The target is an XRE-family helix-turn-helix transcriptional regulator from Cyclobacteriaceae, possibly a single domain of it: MNSKEQFGNKLTELRKGRNLTQVQLAERSGLDRPYISGIEQGKRNVSLEVIAKLAQALEIEIKTFFEE

The starting design is a minibinder of 93 residues: MTAEDINKMIEDGVPKEEIVAKMIKAMDEDDPDFLLNFPKPSKEVIEKSIDILAEAIVVEGPRVAGDPEKNDRRFEALSAAIKRQNALLKALQ

Computed backbone of the complex, before any changes:
Amino acid sequence: MNSKEQFGNKLTELRKGRNLTQVQLAERSGLDRPYISGIEQGKRNVSLEVIAKLAQALEIEIKTFFEE
Amino acid sequence: MTAEDINKMIEDGVPKEEIVAKMIKAMDEDDPDFLLNFPKPSKEVIEKSIDILAEAIVVEGPRVAGDPEKNDRRFEALSAAIKRQNALLKALQ
Repeated sequence: MNSKEQFGNKLTELRKGRNLTQVQLAERSGLDRPYISGIEQGKRNVSLEVIAKLAQALEIEIKTFFEE
Repeated sequence: MTAEDINKMIEDGVPKEEIVAKMIKAMDEDDPDFLLNFPKPSKEVIEKSIDILAEAIVVEGPRVAGDPEKNDRRFEALSAAIKRQNALLKALQ
């Protein structure tokens, strides 16, 4: 599994653990839903700038994305 | 700059902000060896290295935002480094 697929899977796990839809995560992070959907499907790389926004929206530390 | 250089700075009590600034500068000049080979230091040094790597993501993000190729290289390198350090930390627990 490549890095974008791993990050996407982890993002889905963390988002669902917070009981958030993709739309709700988009609203909280200032991103659009298609962008989040593409990341979660492993179809696009996340930019480094977006990782910080997602961590803040999920109320987690950045390192959590990279914990197995 | 090597992972050993970073570990020594952590052990010497160099402030996180200063270490991150040096890492960012090194990443501008050459491939960052410190993202490939972290020796296994104490638990405290591993934990601090994870915090430092996460802060490097925050600082580097705006710097590479206009360069998708560099962004992808830095994402791959930083994510691999953090995952390696997390695995080392987990192995100690």

The site on the target combines hydrophobic helix residues (Phe7, Leu48, Ile51, Ile62 and Phe66), polar neighbours such as Ser3, Gln6 and Lys63, and a loop spanning Asn45 to Ser47. The binder meets it with helices 4 and 5.

Every structure and outcome here comes from computation, and none from a laboratory measurement. Each mutant is built on the template, the best design so far, and compared with it. Replacements are always in the binder, and target residues are identified as such.

## Mutant 1

Problem: In what direction, if any, would valine in place of Asn71 and serine in place of Lys83 move predicted binding?

Solution: Downward, so the template stays. Asn71 hydrogen-bonds to the backbone of target Leu48, while Lys83 bonds to target Gln6 and lies against target Phe66. The mutant has no reliable pose, but valine's side chain cannot hydrogen-bond, and serine probably lacks lysine's reach.

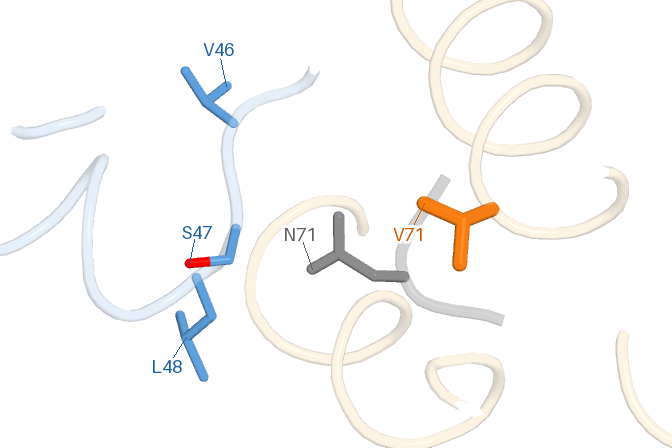
Valine (orange) in place of Asn71 (gray), with target Val46, Ser47 and Leu48 (blue). Here and below, any dashes link polar atoms that lie close in one sampled model; a bond that most other predictions lack is treated as absent in the text.

## Mutant 2

Problem: Is a mutant with proline in place of Glu60 and leucine in place of Phe75 an improvement or a regression?

Solution: A predicted regression. Glu60 rests on target Leu48, and Phe75 nestles among target Ser3, Phe7, Val46, Leu48 and Ile51. The new contacts are uncertain. Proline may distort helix 4, and leucine may underfill the ring's space.

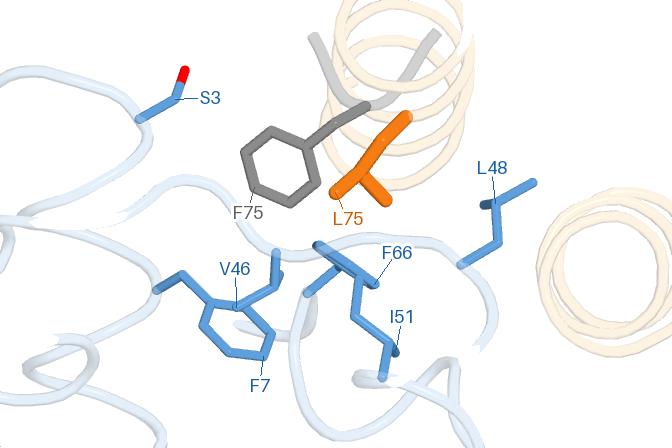
Leucine in place of Phe75, with target Phe7, Val46, Leu48 and Ile51.

## Mutant 3

Problem: With leucine in place of Ile57 and glutamate in place of Lys83, would the complex be more or less stable?

Solution: Less stable, by prediction, and without a dependable pose. Ile57 fits against target Leu48, Ile51, Ile62 and Phe66, where even different branching could matter. Glutamate also reverses the charge beside target Gln6, so either replacement could be responsible.

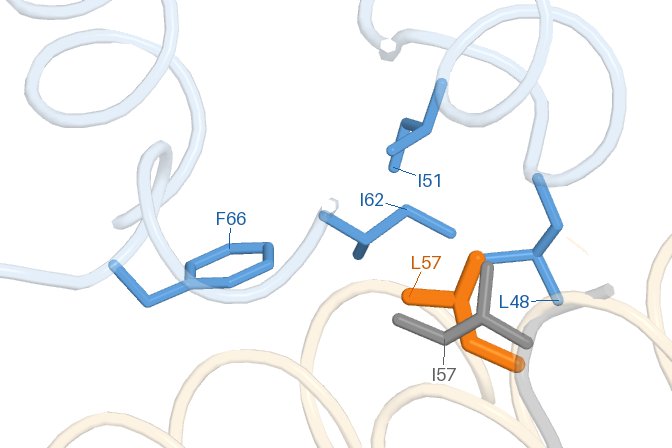
Leucine in place of Ile57, with target Leu48, Ile51, Ile62 and Phe66.

## Mutant 4

Problem: Judge lysine in place of Glu60, threonine in place of Ser79, tyrosine in place of Ile82 and aspartate in place of Asn86: does predicted binding drop?

Solution: Yes, it drops. In the template, Glu60 touches target Leu48, Ser79 and Ile82 touch target Phe66, and Asn86 bonds to that phenylalanine's backbone. Larger side chains might crowd this spot, though the mutant's placement is too uncertain to tell.

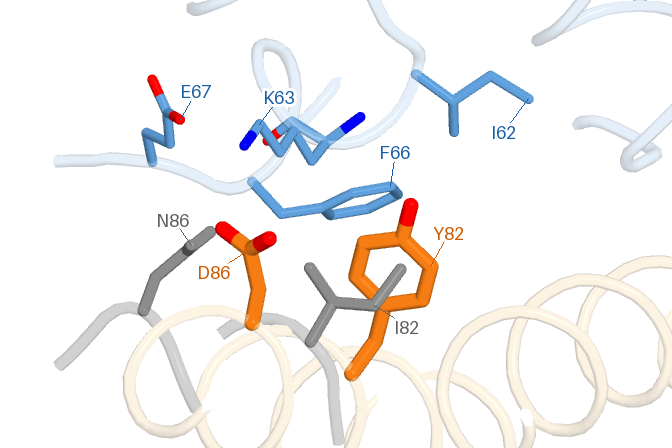
Tyrosine in place of Ile82 and aspartate in place of Asn86, with target Ile62, Lys63, Phe66 and Glu67.

## Mutant 5

Problem: Tag valine in place of Asn71, plus histidine in place of Ile82, as better, worse or a tie.

Solution: Worse, as computed, with no settled pose. Valine again removes the amide that bonds to the backbone of target Leu48. Histidine, more polar than isoleucine, may be a poorer partner for target Phe66.

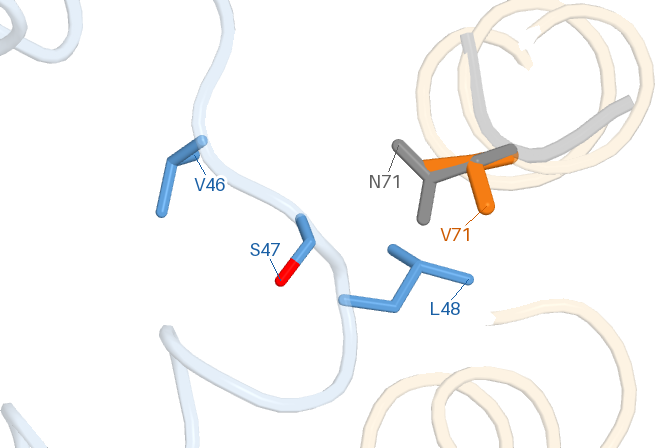
Valine in place of Asn71, overlaid on the template's pose, with target Val46, Ser47 and Leu48.

## Mutant 6

Problem: Which way, if any, would threonine in place of Asn71 and glycine in place of Asn86 move predicted binding?

Solution: Downward. Both asparagines hydrogen-bond to the target's backbone, at Leu48 and Phe66 respectively. The mutant's geometry is unresolved, but threonine may be too short to substitute, and glycine, which has no side chain, tends to loosen helices.

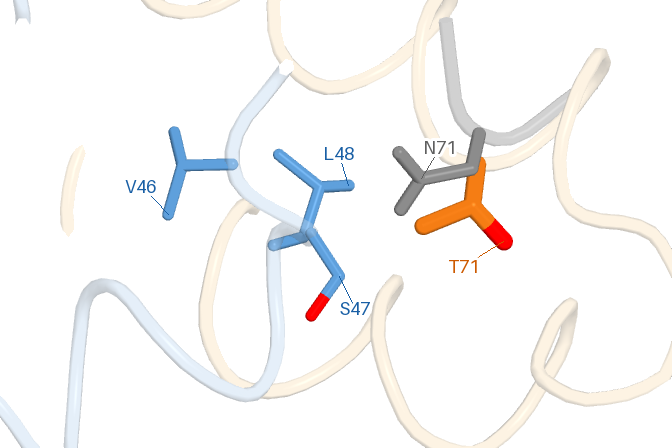
Threonine in place of Asn71, overlaid on the template's pose, with target Val46, Ser47 and Leu48.

## Mutant 7

Problem: Is isoleucine in place of Met23, with tyrosine in place of Asn86, an improvement or a regression?

Solution: A predicted improvement, and both replacements enter the template. Asn86 bonds to the backbone of target Phe66, whereas Tyr86 bonds to that of target Lys63 and lies against target Phe66 and Glu67. Elsewhere, binder Asp51 gains a salt bridge with target Lys63, and binder Asn71 a hydrogen bond to the backbone of target Val46. The ring's added packing plausibly helps, although position 23, with no steady target contact, could contribute through the fold.

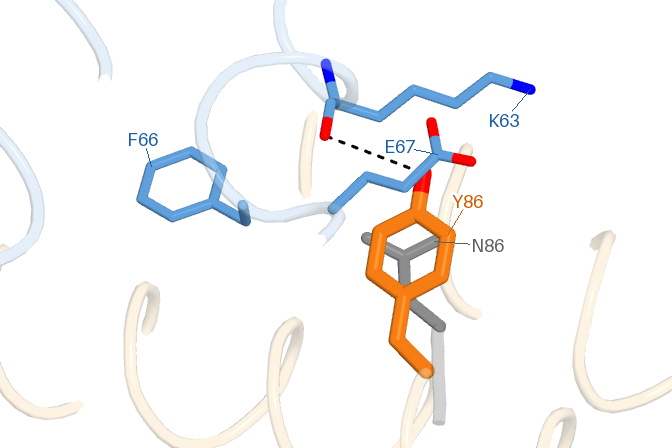
Tyrosine in place of Asn86, with target Lys63, Phe66 and Glu67.

## Mutant 8

Problem: Would leucine in place of Phe75 and histidine in place of Lys83 make the complex more or less stable?

Solution: Less stable, as modelled. Without a trustworthy pose, the reasons are inferences: leucine offers less surface to the hydrophobic patch around target Phe7, and histidine may not span target Gln6 and Phe66 as the flexible lysine does.

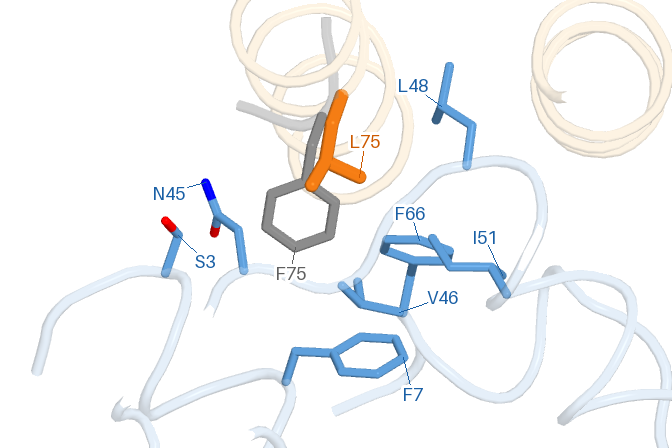
Leucine in place of Phe75, with target Phe7, Asn45, Val46, Leu48 and Ile51.

## Mutant 9

Problem: Judge tryptophan in place of Ala54 and isoleucine in place of Phe75: does predicted binding drop?

Solution: Yes, sharply, and no clear pose emerges. The methyl group of Ala54 already touches target Ile62, so tryptophan probably lacks room. Isoleucine meanwhile gives up the broad ring that reaches from target Phe7 to target Leu48.

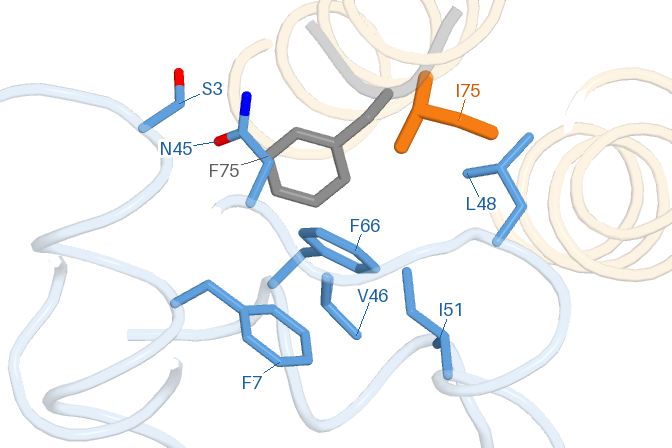
Isoleucine in place of Phe75, overlaid on the template's pose, with target Phe7, Leu48 and Ile51.

## Mutant 10

Problem: Tag glutamate in place of Lys83, plus serine in place of Tyr86, as better, worse or a tie.

Solution: Worse, by prediction. Lys83 and Tyr86 both lean on target Phe66 while hydrogen-bonding nearby. The new arrangement is uncertain, but serine probably covers less surface, and glutamate may be unwelcome in the neighbourhood of target Glu67.

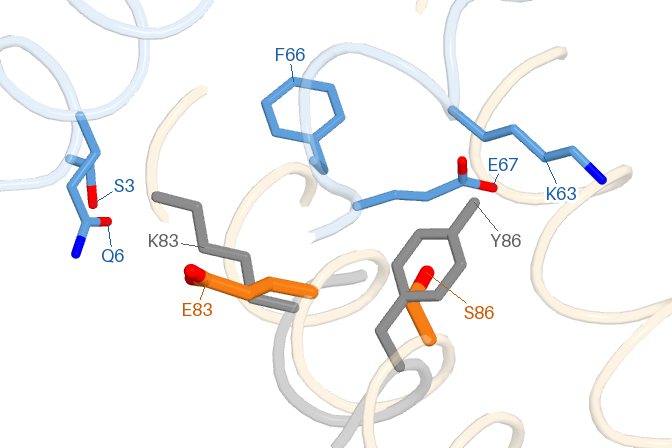
Glutamate in place of Lys83 and serine in place of Tyr86, with target Gln6, Lys63, Phe66 and Glu67.

## Mutant 11

Problem: In what direction, if any, would valine in place of Phe75 and methionine in place of Ile82 move predicted binding?

Solution: Downward. Both positions stay hydrophobic, which suggests that shape matters too. Valine may leave a gap beside target Phe7, and methionine may fit target Phe66 less snugly, though no reliable pose confirms either idea.

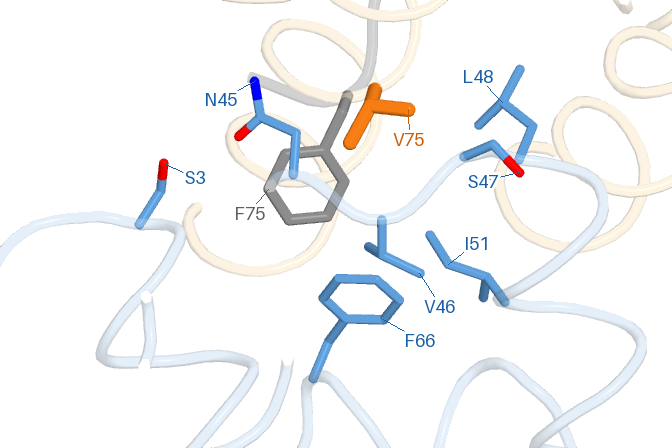
Valine in place of Phe75, with target Val46, Leu48, Ile51 and Phe66.

## Mutant 12

Problem: Is leucine in place of Ala54, with glutamate in place of Pro62, an improvement or a regression?

Solution: A computed regression, with the binder's placement in doubt. Leucine may be too bulky where alanine meets target Ile62. Binder Pro62 only grazes target Glu49, but a glutamate there could bring like charges together.

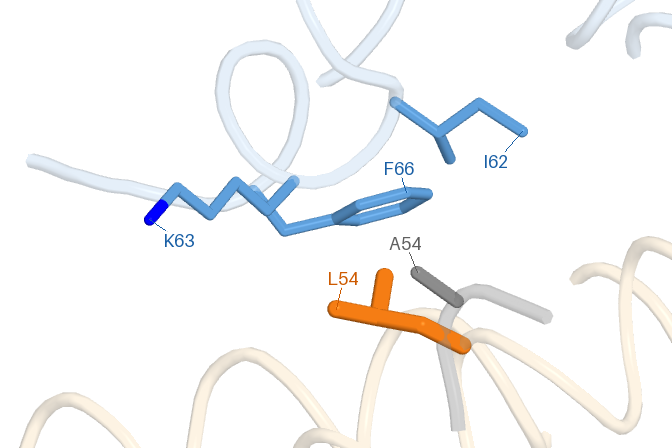
Leucine in place of Ala54, with target Ile62, Lys63 and Phe66.

## Mutant 13

Problem: With valine in place of Ile6, serine in place of Pro15, tyrosine in place of Arg74 and arginine in place of Lys83, would the complex be more or less stable?

Solution: More stable, by prediction, and all four replacements join the template. Arg74 only brushes target Leu48, whereas Tyr74 settles against it, and binder Glu60 loses its contact there. Arg83 trades lysine's hydrogen bond to target Gln6 for packing and still touches target Phe66. Binder positions 6 and 15 make no lasting target contact. An aromatic ring plausibly suits the leucine, but no replacement can be credited alone.

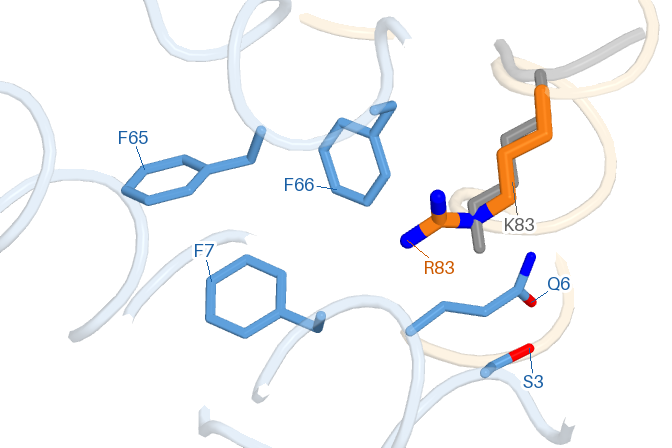
Arginine in place of Lys83, with target Gln6, Phe7, Phe65 and Phe66.

## Mutant 14

Problem: Judge leucine in place of Ala65, serine in place of Phe75, threonine in place of Ile82 and proline in place of Arg83: does predicted binding drop?

Solution: Yes, steeply, leaving no credible pose. Ala65 hardly reaches target Glu49, but the other three cover hydrophobic surface, including target Phe7 and Phe66. Small polar side chains probably forfeit much of that packing, and proline may kink helix 5.

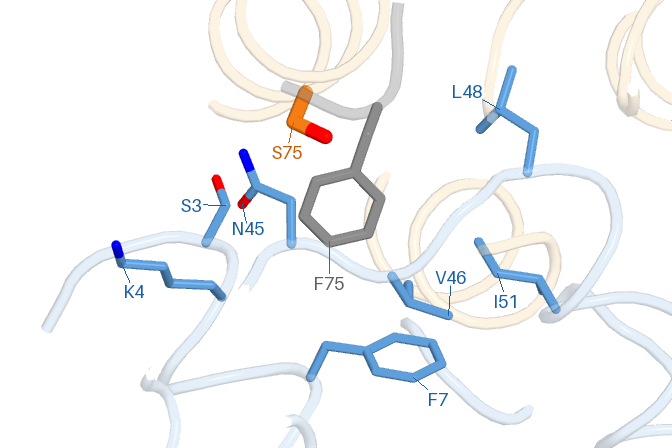
Serine in place of Phe75, overlaid on the template's pose, with target Phe7, Val46, Leu48 and Ile51.

## Mutant 15

Problem: Tag arginine in place of Ala65, plus isoleucine in place of Phe75, as better, worse or a tie.

Solution: Worse, as modelled. Arg65 turns a glancing contact with target Glu49 into a salt bridge. Ile75, however, keeps only target Leu48 and Ile51, losing target Ser3, Phe7, Asn45 and Val46. Binder Glu60 regains target Leu48, but binder Asn71 loses its bond to target Val46, and binder Asp72 its packing against target Asn45. The lost ring seems to outweigh the new salt bridge.

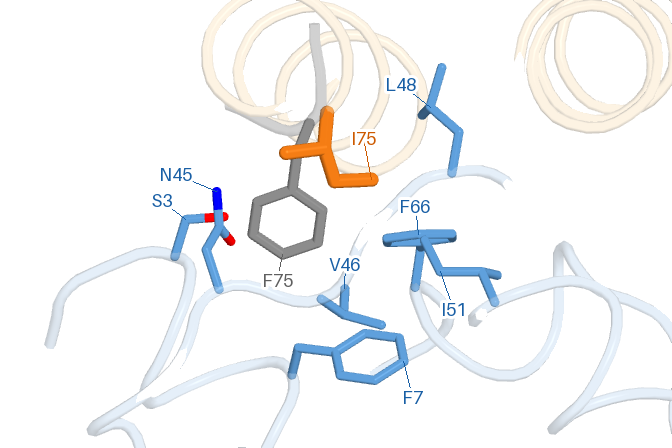
Isoleucine in place of Phe75, with target Ser3, Phe7, Asn45, Val46, Leu48 and Ile51.

## Mutant 16

Problem: Which way, if any, would serines in place of Ile50 and Ala54 move predicted binding?

Solution: Far downward. Ile50 lies along target Lys63, which Ser50 scarcely reaches. Ser54 keeps alanine's contact with target Ile62 and adds a hydrogen bond to the backbone of target Lys63, while binder Glu60 regains target Leu48. These gains apparently cannot repay the lost packing and the cost of taking a hydroxyl out of water.

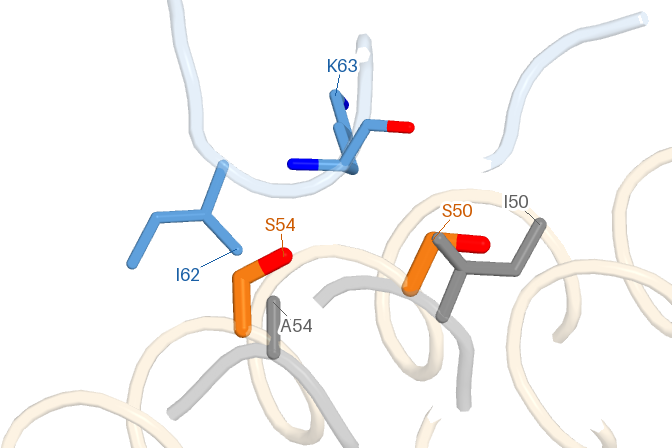
Serines in place of Ile50 and Ala54, with target Ile62 and Lys63.

## Mutant 17

Problem: Is lysine in place of Arg83, with isoleucine in place of Tyr86, an improvement or a regression?

Solution: A predicted regression. Lys83 recovers the hydrogen bond to target Gln6 and keeps target Phe66, which binder Phe75 now touches too. Ile86 meets target Phe66 and Glu67 as tyrosine does. These contacts explain little, though the loss of binder Asp51's salt bridge with target Lys63 may matter.

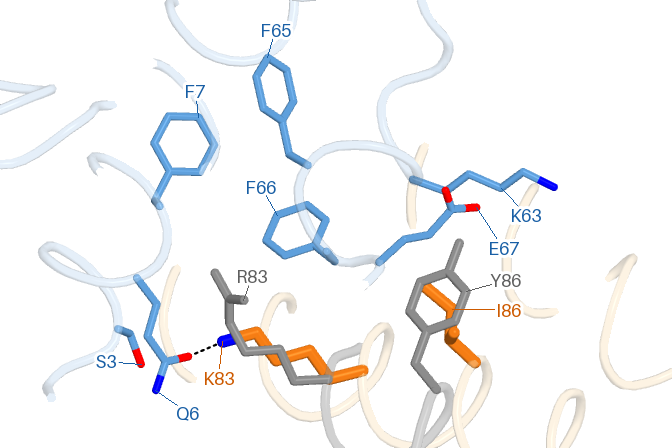
Lysine in place of Arg83 and isoleucine in place of Tyr86, with target Gln6, Lys63, Phe66 and Glu67.

## Mutant 18

Problem: Would leucine in place of Met9 and alanine in place of Pro41 make the complex more or less stable?

Solution: Far more stable, by prediction, and both replacements are kept. Neither position 9 in helix 1 nor position 41 in a loop steadily touches the target, before or after, so contacts do not explain the gain. An effect on the binder's own fold is one possibility.

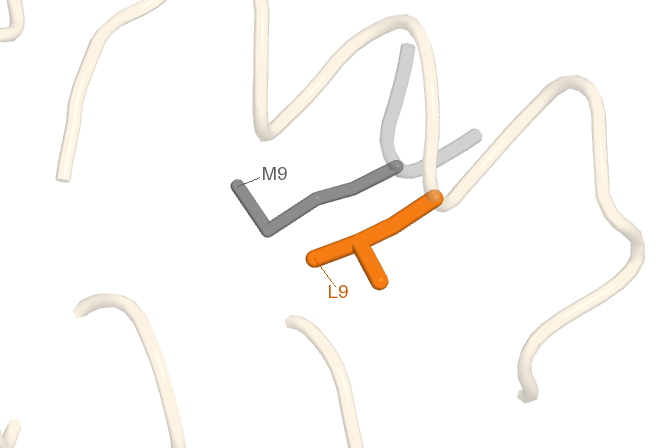
Leucine in place of Met9, with no target residue near enough to draw.

## The final design

The best design overall, predicted to bind far better than the start, combines mutants 7, 13 and 18: MTAEDVNKLIEDGVSKEEIVAKIIKAMDEDDPDFLLNFPKASKEVIEKSIDILAEAIVVEGPRVAGDPEKNDRYFEALSAAIRRQYALLKALQ

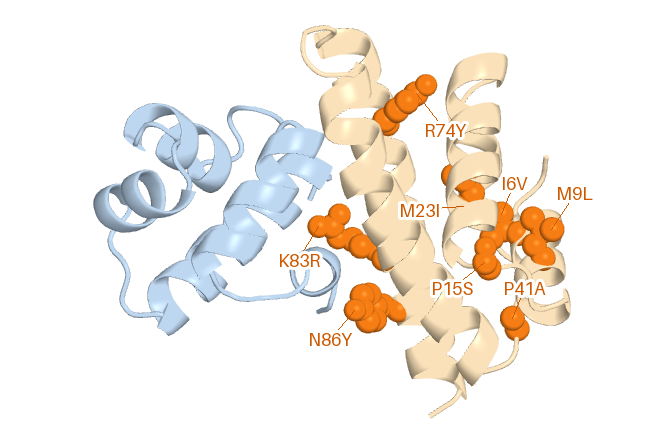
The final complex, with the target pale blue, the binder pale orange and side chains that differ from the start as orange spheres.

Every mutant carries several replacements, so lessons about single positions are inferences. The predictions most consistently favor keeping binder Phe75, whose ring spans target Phe7, Val46, Leu48 and Ile51: every mutant with something smaller there fares worse. They also favor hydrophobic Ile50, Ile57 and Ile82 on the binder, a small Ala54 against target Ile62, tyrosine at 86 over target Phe66 and Glu67, and possibly tyrosine at 74.

Among the binder's polar residues, the favored designs use Asn71 to bond to the target's backbone, Asp51 to pair with target Lys63, and a long, positive side chain at 83 beside target Gln6 and Phe66. Binder Asp72 and Glu76 hydrogen-bond to target Asn45 and Ser3 respectively, though neither is varied.

The predictions disfavor bulk at binder position 54, polar substitutes at its hydrophobic contacts, a short or acidic residue at 83, and new prolines within helices 4 and 5. They also reward looking beyond the interface, where Leu9 and Ala41 together bring a large computed gain.